# Reading an antibody interface on FabZ, side chain by side chain

FabZ from *Geotalea uraniireducens* is a 3-hydroxyacyl-[acyl-carrier-protein] dehydratase, an enzyme of bacterial fatty acid synthesis. The site considered here lies mostly on its β-strands, where glutamates, lysines and arginines mingle with small hydrophobic patches.

The target sequence: MDINEIMKILPHRFPFLMVDRIVEMEPGKRCVGLKNVTINEPFFQGHFPGHPVMPGVLIVEAMAQVAGIMAYLASDDETRKKVSYFMAIDNAKFRKPVFPGDQLRIEVETIFSRRGIWSVAGKAYVDGVLATEAELKATFAEKAK

The starting binder, an antibody Fv: VH: QVQLQESGPGLVKPSETLSLTCTVSGFPVGNYSWHWVRQAPGKGLEWLGVIFGDRNTLYNTPFTSRLTISVDTSKNQFSLKLSSVTAADTAVYYCARITFLMDVHWGQGTLVTVSS VL: EIVLTQSPDFQSVTPKEKVTITCRASQSIDDYLHWYQQKPDQSPKLLIKHANQLESGIPSRFSGSGSGTDFTLTINSLEAEDAATYYCQQNLDYPLTFGQGTKLEIK

Folding the sequences together gives this model.
């Protein structure tokens, strides 16, 4: 699944769309995405001058985008019209820093899904070493006004 | 429902290439990551490597120069090639699917003997 | 590489007794530790995942405990069919690694 197909599923756009490709997919069960981290990322302007390191919270955001694609492909047409809201981010650990030149391999697997609530485990690897992990809980709801 | 079956020659001569195929049933081979694990007679389990859905691979350090894992989507198979084998490569070879939440599936295993 | 060291290497046990097998990791692996049973001429069979989660279809006499570096597999009332080799395995980082195994035999 290339970026063009991803943009048909996710509403995110530059500079907030993180996921470049989906490379493994089992709808509703697991998904693997890739994020290329480059020196041109907008967040390196402020994080940190002279010391570019990817913000850990944006790695978790990338996990959520991969999980969002997984959940969308398992959802009916009515749910696909809704927006997702974070309910919780649990057990987040930032084990190794991520730098320009790294590729994140982002793996997500569903822990459970019930009545529009998704609990998903996520891991982000660089060269087979776990850099970041978290549990994500989200719900689909009508757009708030 | 995912089923894995190893196949290939049971006997390989020293210095030749060991070649095994794992046939996948019940799921498209291109949508998962796939593992090879081996077990020498009377010894423990040894992880050899993994191939991911983008065809990138990670190999266990002792095997990086000799091991090739590949995927054939038209046959729904993935394969192992281990070059320059010696008697130390005699083992039961398993193909496996292993996820980080431990949804695991093992093949039956196939014995490969390296002998003159 | 994360090294897993099991203890004991071998144990001869009486049916209905409690059996304890330990696994020690060379660094903290949180709960990324799993237990397999392997009988002769069979593939490994997953028993316990994530240190303490019993796999579906595994008898409740099997349990797991521990976190970080020290883990335990317990068989509360050993049955004759439990004679096998037991392996711990971690999946925190690649390469995946296994303990050297613990062989249980019936007296």
């Amino acid at each position: 699944m290339d970026i063009n197909e991803i943009m048909k599923i996710l509403p995110h756009r530059f500079p907030f769309l993180m996921v470049d490709r989906i490379v493994e997919m089992e709808p509703g069960k697991r998904c693997v995405g890739l994020k290329n981290v480059t020196i041109n990322e907008p967040f390196f302007q402020g994080h940190f001058p002279g010391h570019p390191v990817m913000p850990g919270v944006l790695i978790v955001e990338a996990m959520a985008q991969v999980a969002g694609i997984m959940a969308y492909l398992a959802s009916d047409d009515e749910t696909r019209k809704k927006v997702s809201y974070f309910m919780a981010i649990d057990n987040a650990k930032f084990r190794k820093p991520v730098f320009p030149g790294d590729q994140l391999r982002i793996e997500v697997e569903t822990i459970f899904s019930r009545r529009g609530i998704w609990s998903v485990a996520g891991k982000a690897y660089v060269d087979g070493v776990l850099a970041t992990e978290a549990e994500l809980k989200a719900t689909f709801a009508e757009k708030a006004k | 429902q995912v089923q894995l079956q190893e196949s290939g020659p049971g006997l390989v001569k020293p210095s030749e290439t060991l070649s095994l195929t794992c046939t996948v049933s019940g799921f498209p081979v291109g949508n998962y990551s796939w593992h090879w694990v081996r077990q020498a007679p009377g010894k423990g389990l040894e992880w050899l490597g993994v191939i991911f859905g983008d065809r990138n691979t990670l190999y266990n350090t002792p095997f990086t120069s000799r091991l090739t894992i590949s995927v054939d989507t038209s046959k729904n198979q993935f394969s192992l090639k281990l070059s320059s084998v010696t008697a130390a490569d005699t083992a039961v070879y398993y193909c496996a699917r292993i996820t980080f939440l431990m949804d695991v599936h093992w093949g039956q295993g196939t014995l490969v003997t390296v002998s003159s | 590489e994360i090294v897993l060291t099991q203890s004991p290497d071998f144990q001869s046990v009486t049916p209905k007794e409690k059996v304890t097998i330990t696994c020690r990791a060379s660094q903290s692996i949180d709960d990324y530790l799993h237990w397999y049973q392997q009988k002769p001429d069979q593939s490994p069979k997953l028993l316990i995942k994530h240190a303490n989660q019993l796999e579906s279809g595994i008898p409740s006499r099997f349990s797991g405990s521990g976190s970080g570096t020290d883990f335990t597999l317990t068989i509360n009332s050993l049955e004759a069919e439990d004679a096998a080799t037991y392996y711990c395995q971690q999946n925190l980082d690649y390469p995946l690694t296994f303990g050297q195994g613990t062989k249980l035999e019936i007296k």

Binder residues carry H: for the heavy chain or L: for the light chain, and residues without a prefix belong to FabZ. Numbering runs sequentially along each chain. All structures and outcomes here are computed, and none is confirmed by experiment.

In the starting model, the heavy-chain loops CDR-H1 and CDR-H2 meet the stretch from Val23 to Glu26, while CDR-H3 lies across Glu107, Glu109 and Ala121. The light chain reaches Lys93, Arg95 and the region from Lys123 to Glu133. Each new design is built from the best design so far and compared with it.

## CDR-H1 and the light-chain contacts

Swapping in H:Ser33→Lys is predicted to leave the antibody about as good a binder as before. The serine hydrogen-bonds to Glu24 through its backbone. The lysine instead rests against Glu24 and forms a salt bridge with Glu107, but it also brings its positive charge near Arg30, and H:Asp54 loses touch with Leu34. The gains and costs plausibly cancel, and the serine stays.

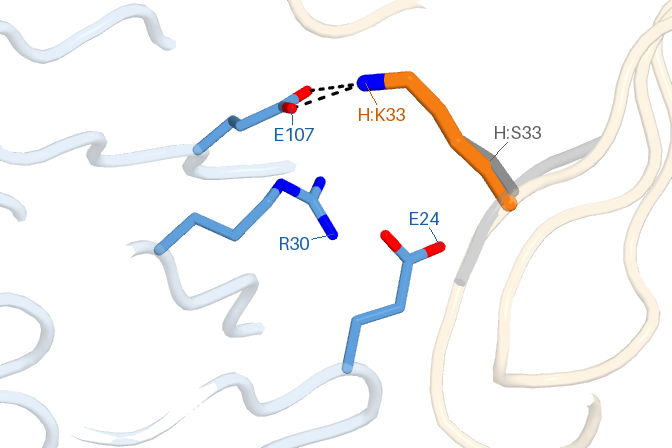
H:Ser33→Lys beside Glu24, Arg30 and Glu107, with the old side chain in gray, the new one in orange and target residues in blue. The close-ups each come from a single predicted structure, whose polar contacts are dashed; the text goes by what most predictions agree on, which may be fewer bonds.

The L:Asp30→Gln variant is expected to bind far less strongly. The aspartate forms salt bridges with Lys93 and Arg95, although it also sits near the negative Glu133. With glutamine, the antibody can no longer be placed reliably on FabZ. A neutral amide cannot supply those charge pairs, which suggests that their attraction outweighs any repulsion from Glu133. The aspartate is kept.

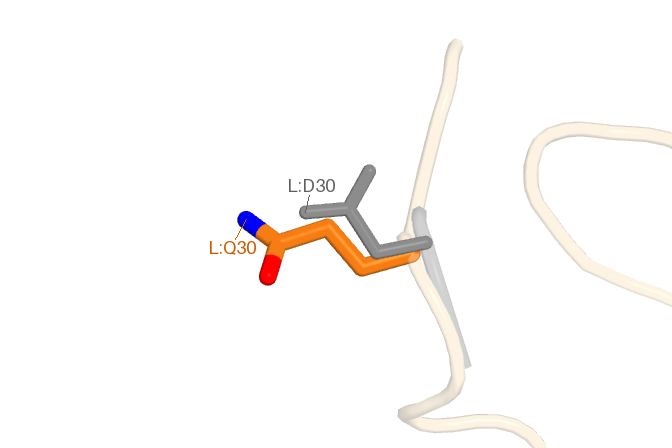
L:Asp30→Gln, with the old binder laid onto the new pose and no target residue near enough to draw.

The H:Asn31→Gln change seems to help predicted binding. Asparagine only grazes Glu24, Met25 and Arg30, whereas glutamine donates or accepts a hydrogen bond at the backbone of Met25. Both side chains end in an amide, so the likely gain is geometric, with the extra methylene bringing a partner within reach. This becomes the best design so far.

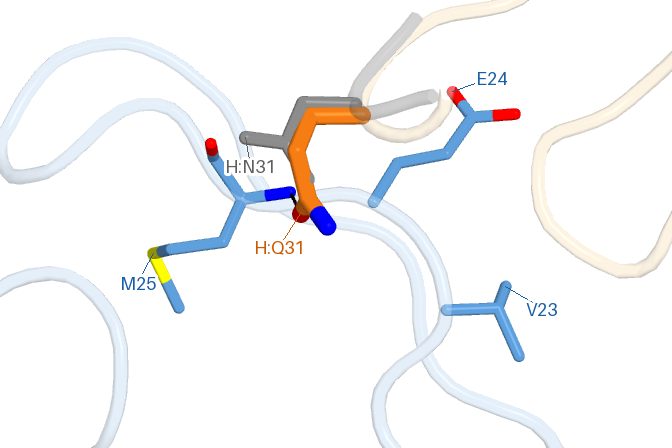
H:Asn31→Gln alongside Val23, Glu24 and Met25.

For the L:Tyr32→Arg variant, the computed strength of binding shrinks. Tyrosine lies against Lys123 and Glu133 and hydrogen-bonds to the latter. Arginine makes a salt bridge with Glu133, but gives up the ring's packing and puts a positive charge beside Lys123. Elsewhere, H:Phe100 loses a backbone hydrogen bond to Glu109. A neutral aromatic appears to suit this pair of opposite charges better, and the tyrosine remains.

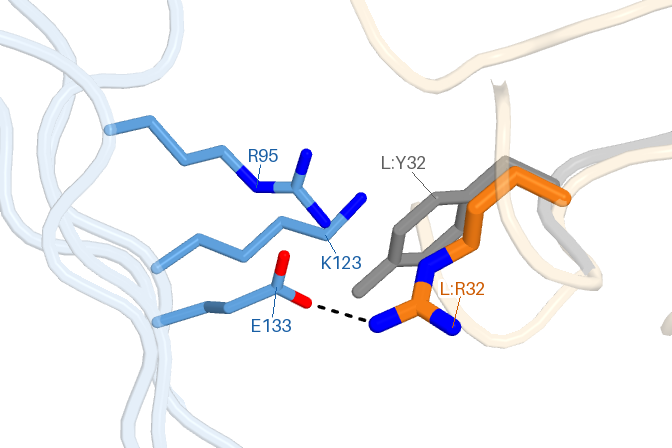
L:Tyr32→Arg among Arg95, Lys123 and Glu133.

Swapping in L:Asp93→Gln leaves modelled binding about where it was. The aspartate touches Val129 and hydrogen-bonds to the backbone of Leu130, while glutamine only skims this region. New contacts, from H:Leu58 to Asp127 and from L:Leu92 to Leu130, may make up the difference. The replacement is not carried forward.

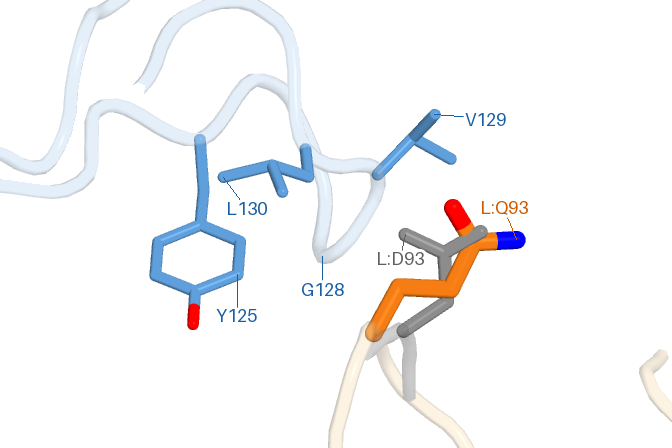
L:Asp93→Gln near Tyr125, Gly128, Val129 and Leu130.

## CDR-H3 and the loops around it

The H:Gln31→Gly + H:Phe100→Tyr + L:Leu92→Ile variant is predicted to bind much less strongly. Beforehand, H:Gln31 bonds to Met25, L:Leu92 is only loosely engaged, and H:Phe100 spreads over Glu107, Val108, Glu109, Ala121 and Lys123. Afterwards, the complex is too uncertain for its contacts to be read. Glycine could loosen CDR-H1, or the added hydroxyl could crowd a closely fitted ring, but no single replacement can be blamed. All three are dropped.

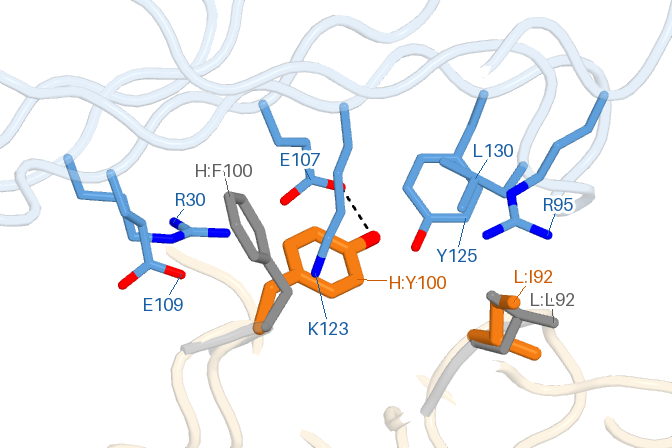
H:Phe100→Tyr + L:Leu92→Ile, with target residues including Glu107, Glu109, Lys123 and Leu130.

The H:Tyr32→His + H:Leu101→Met + L:Asn91→Asp change seems to do little to predicted binding. Histidine settles against Arg30, which the tyrosine only brushes in the best design so far. Methionine keeps the leucine's backbone hydrogen bond to Glu109 while trading Ala121 for Ile111. L:Asp91, like the asparagine before it, hardly reaches the target. Nearby, H:Ser33 rearranges its hydrogen bonds and H:Asp103 comes close to the similarly charged Glu26. With no net benefit, the set is left behind.

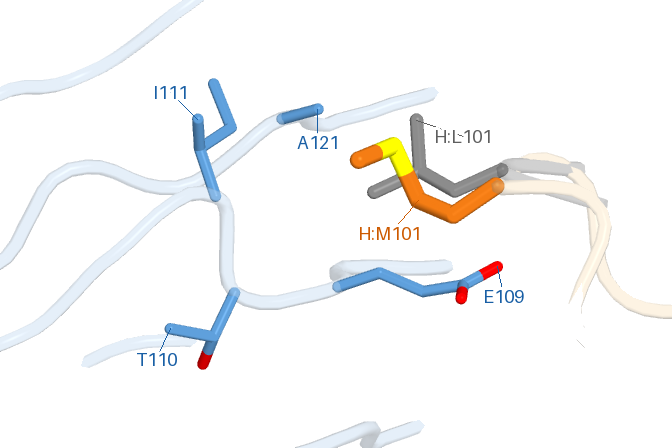
H:Leu101→Met from the combined design, beside Glu109, Thr110, Ile111 and Ala121.

For the H:Gln31→Tyr variant, the modelled strength of binding holds roughly steady. Tyrosine leans on Met25 and hydrogen-bonds to it backbone to backbone, so a very different residue preserves the link that glutamine provides. L:Tyr32 gains contacts with Lys123 and Leu130, while H:Phe27 comes away from Glu26. Reaching the Met25 backbone may matter more than the means of doing so. Glutamine stays.

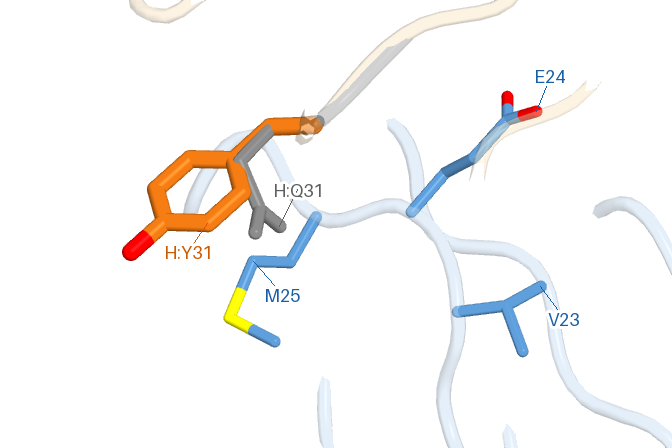
H:Gln31→Tyr next to Val23, Glu24 and Met25.

Swapping in H:Leu101→Met alone is predicted to make a slightly stronger binder. The backbone hydrogen bond and packing with Glu109 survive, and the longer, flexible side chain again moves from Ala121 to Ile111. L:Tyr32 also picks up a hydrogen bond to Lys123. Either shift could account for the small gain, which makes this the best design so far.

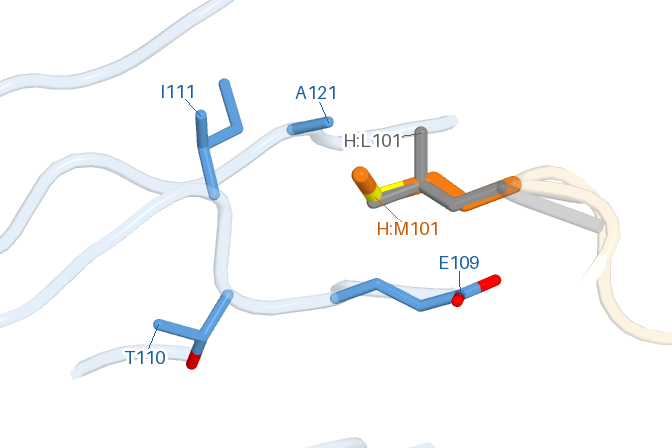
H:Leu101→Met on its own, with Glu109, Thr110, Ile111 and Ala121.

## Around Val23 and Gly128

The H:Gly30→Trp + H:Asp54→Tyr + L:Tyr94→Ser variant is expected to bind far more weakly. In the parent, H:Gly30 just brushes Val23, while H:Asp54 sits against Val23 and Leu34 and pairs with Arg105. L:Tyr94 rests on Gly128 and shares a backbone hydrogen bond with it. The variant yields no trustworthy arrangement on FabZ. Added bulk near Val23, the missing negative charge and the loss of the light-chain ring are all possible causes, and none of the replacements is kept.

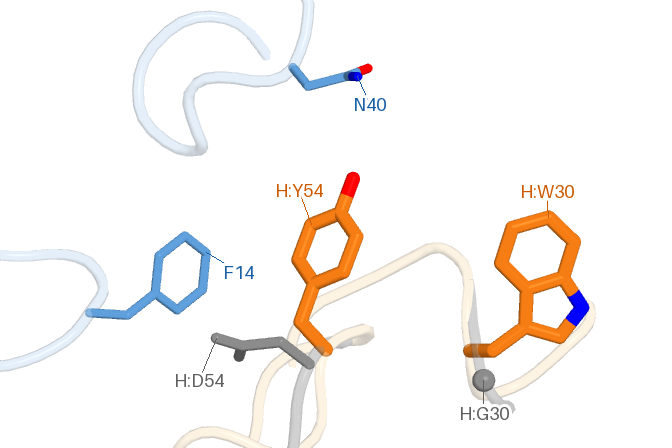
H:Asp54→Tyr + H:Gly30→Trp near Phe14 and Asn40, with the old binder laid onto the new pose.

The H:Gly30→Ser + H:Gln31→Ser + H:Met101→Leu change appears to improve computed binding. H:Ser30 has as little contact with Val23 as the glycine does. H:Ser31 links to Met25 backbone to backbone, and the restored leucine returns from Ile111 to Ala121.

Several contacts disappear, including the salt bridge from H:Arg97 to Glu26 and the hydrogen bond from L:Tyr32 to Lys123, so the contacts do not readily explain the gain. Since leucine is slightly behind methionine in the earlier direct comparison, the serines may be helping, perhaps by steadying the loop, but neither is tested alone. All three replacements carry forward as the best design so far.

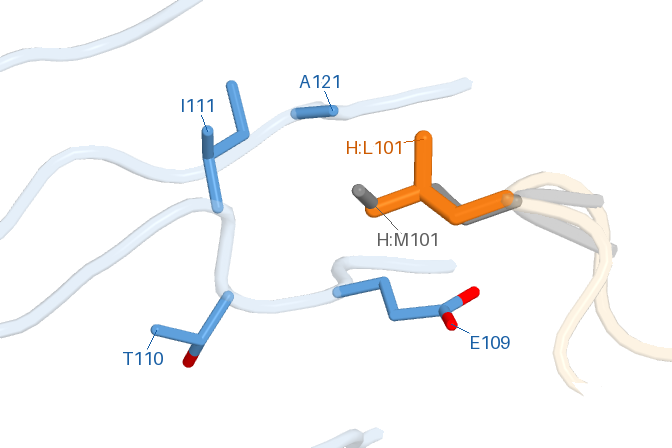
H:Met101→Leu beside Glu109, Thr110, Ile111 and Ala121.

For L:Asp93→Gln in this new background, the predicted strength of binding again stays about level. Glutamine keeps the contact with Val129 this time, but still gives up the hydrogen bond to the Leu130 backbone. Meanwhile H:Phe100 reaches Gly122, and L:Tyr32 regains its bond to Lys123. The aspartate is retained, although its charge and hydrogen bond look dispensable in both backgrounds.

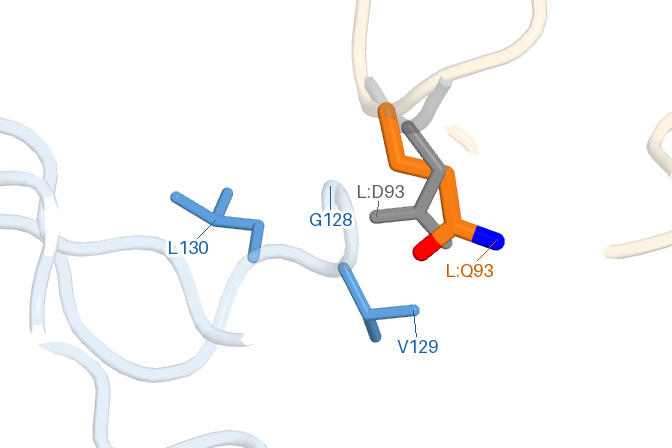
L:Asp93→Gln with Gly128, Val129 and Leu130.

## The heavy chain at Glu24 and Glu109

Swapping in H:Leu101→His is predicted to leave a far weaker binder. Leucine nestles against Glu109 and Ala121 while its backbone bonds to Glu109. With histidine, no dependable binding position emerges. Leucine and methionine both offer nonpolar, adaptable side chains, and a rigid, polar ring probably fits this patch poorly. Leucine stays.

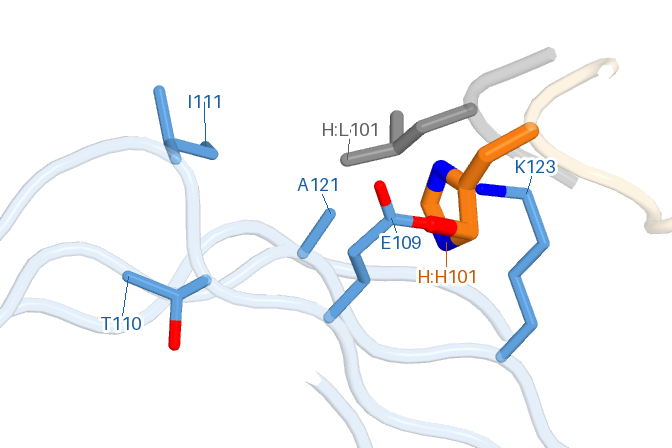
H:Leu101→His among Glu109, Thr110, Ile111, Ala121 and Lys123.

The H:Gly53→Arg variant is expected to bind much less strongly. Glycine brings its backbone close enough to hydrogen-bond with Glu24, whereas the arginine variant cannot be positioned with any certainty. An arginine might look attractive near so many glutamates, but it needs room, and Arg30 and Arg105 are also in the neighborhood. Crowding, repulsion or a changed loop shape could each be responsible. Glycine is kept.

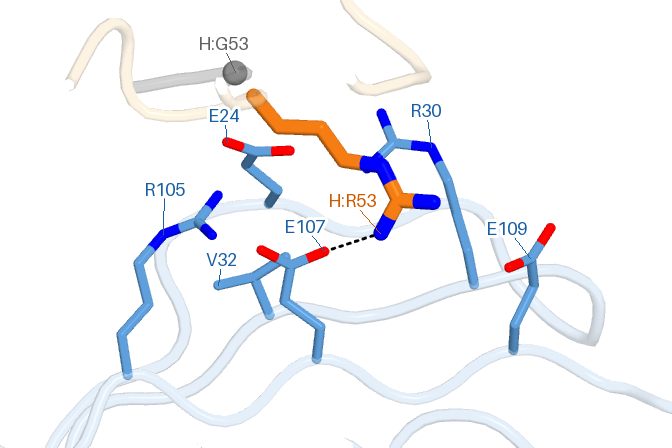
H:Gly53→Arg with Glu24, Arg30, Val32, Arg105, Glu107 and Glu109, the old binder laid onto the new pose.

The H:Ser33→Asn + H:Phe100→Arg + H:Leu101→Tyr change seems to hurt predicted binding badly. It alters the residue whose backbone meets Glu24, along with both hydrophobic side chains covering Glu109 and Ala121. The resulting model is too doubtful to show what takes their place. Putting a charge and a larger ring into that snug CDR-H3 contact is a plausible cause, though the effects cannot be separated. The design is set aside.

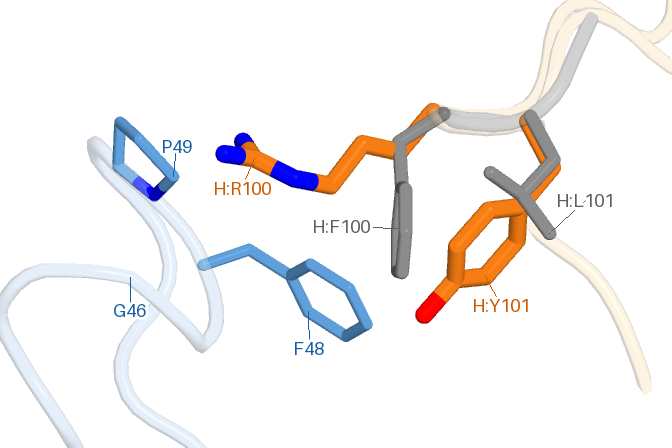
H:Phe100→Arg + H:Leu101→Tyr near Gly46, Phe48 and Pro49, with the old binder laid onto the new pose.

For the H:Ser31→Gln + H:Tyr32→His + H:Leu101→Met variant, the computed strength of binding falls sharply. Glutamine still bonds to the Met25 backbone, though without the serine's backbone-to-backbone pairing. Histidine keeps the hydrogen bond that tyrosine now makes to Glu26, but loses its packing against Glu26 and Arg30. Methionine shifts to Ile111 as before.

H:Ser33 also loses its backbone bond to Glu24, while H:Arg97 regains its salt bridge and H:Phe100 its backbone bond. Poorer seating of CDR-H1 is a reasonable guess, but the contacts only partly explain so large a drop. Each replacement is tolerated in some earlier design, a reminder that effects can depend on their background. None is adopted.

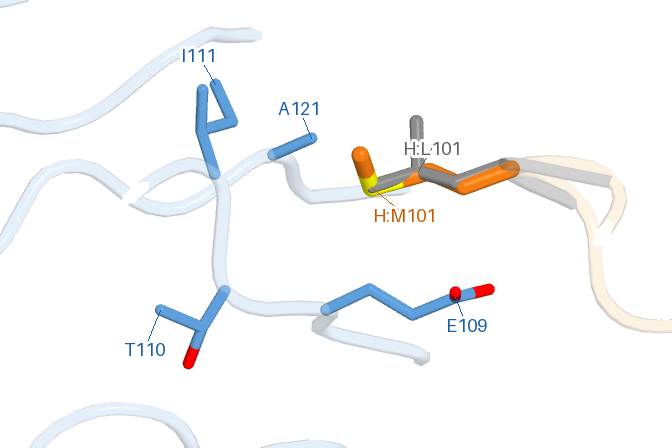
H:Leu101→Met within this combination, beside Glu109, Thr110, Ile111 and Ala121.

## The whole interface

The best design overall is the one produced by H:Gly30→Ser + H:Gln31→Ser + H:Met101→Leu. Because H:Leu101 is back in place, it differs from the start only by H:Gly30→Ser + H:Asn31→Ser. It is predicted to bind far better than the starting antibody, and its interface is modelled with confidence.

Its sequence: VH: QVQLQESGPGLVKPSETLSLTCTVSGFPVSSYSWHWVRQAPGKGLEWLGVIFGDRNTLYNTPFTSRLTISVDTSKNQFSLKLSSVTAADTAVYYCARITFLMDVHWGQGTLVTVSS VL: EIVLTQSPDFQSVTPKEKVTITCRASQSIDDYLHWYQQKPDQSPKLLIKHANQLESGIPSRFSGSGSGTDFTLTINSLEAEDAATYYCQQNLDYPLTFGQGTKLEIK

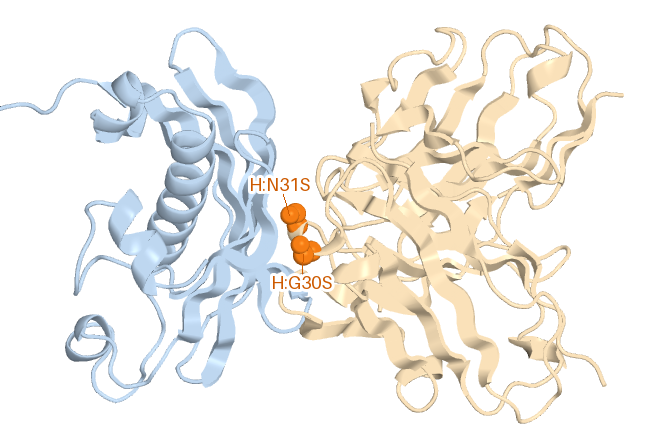
The final complex, with FabZ in pale blue, the binder in pale orange and the side chains that differ from the start as orange spheres.

The predictions favor a heavy chain that brings its backbone right up to the target's strands: H:Ser31 to Met25, H:Ser33 and H:Gly53 to Glu24, and H:Leu101 to Glu109. Several side chains at H:31 support the Met25 link, with serines at both H:30 and H:31 giving the best result. That design also keeps H:Tyr32 against Glu26 and Arg30, and H:Asp54 against Val23 and Leu34. In CDR-H3, the favored arrangement is a broadly packed phenylalanine at H:100 beside leucine or, depending on the background, methionine at H:101.

On the light chain, the predictions favor a negative charge at L:30 facing Lys93 and Arg95, and tyrosine at L:32 across Lys123 and Glu133. L:Tyr94 holds the edge at Gly128, although it is never varied alone, and L:93 accepts either aspartate or glutamine.

The clearest things to avoid are neutralizing L:Asp30, putting arginine at H:53 or L:32, and putting histidine at H:101. Although this site is rich in glutamates, positive residues lie among them, and no design that adds a lysine or arginine improves predicted binding.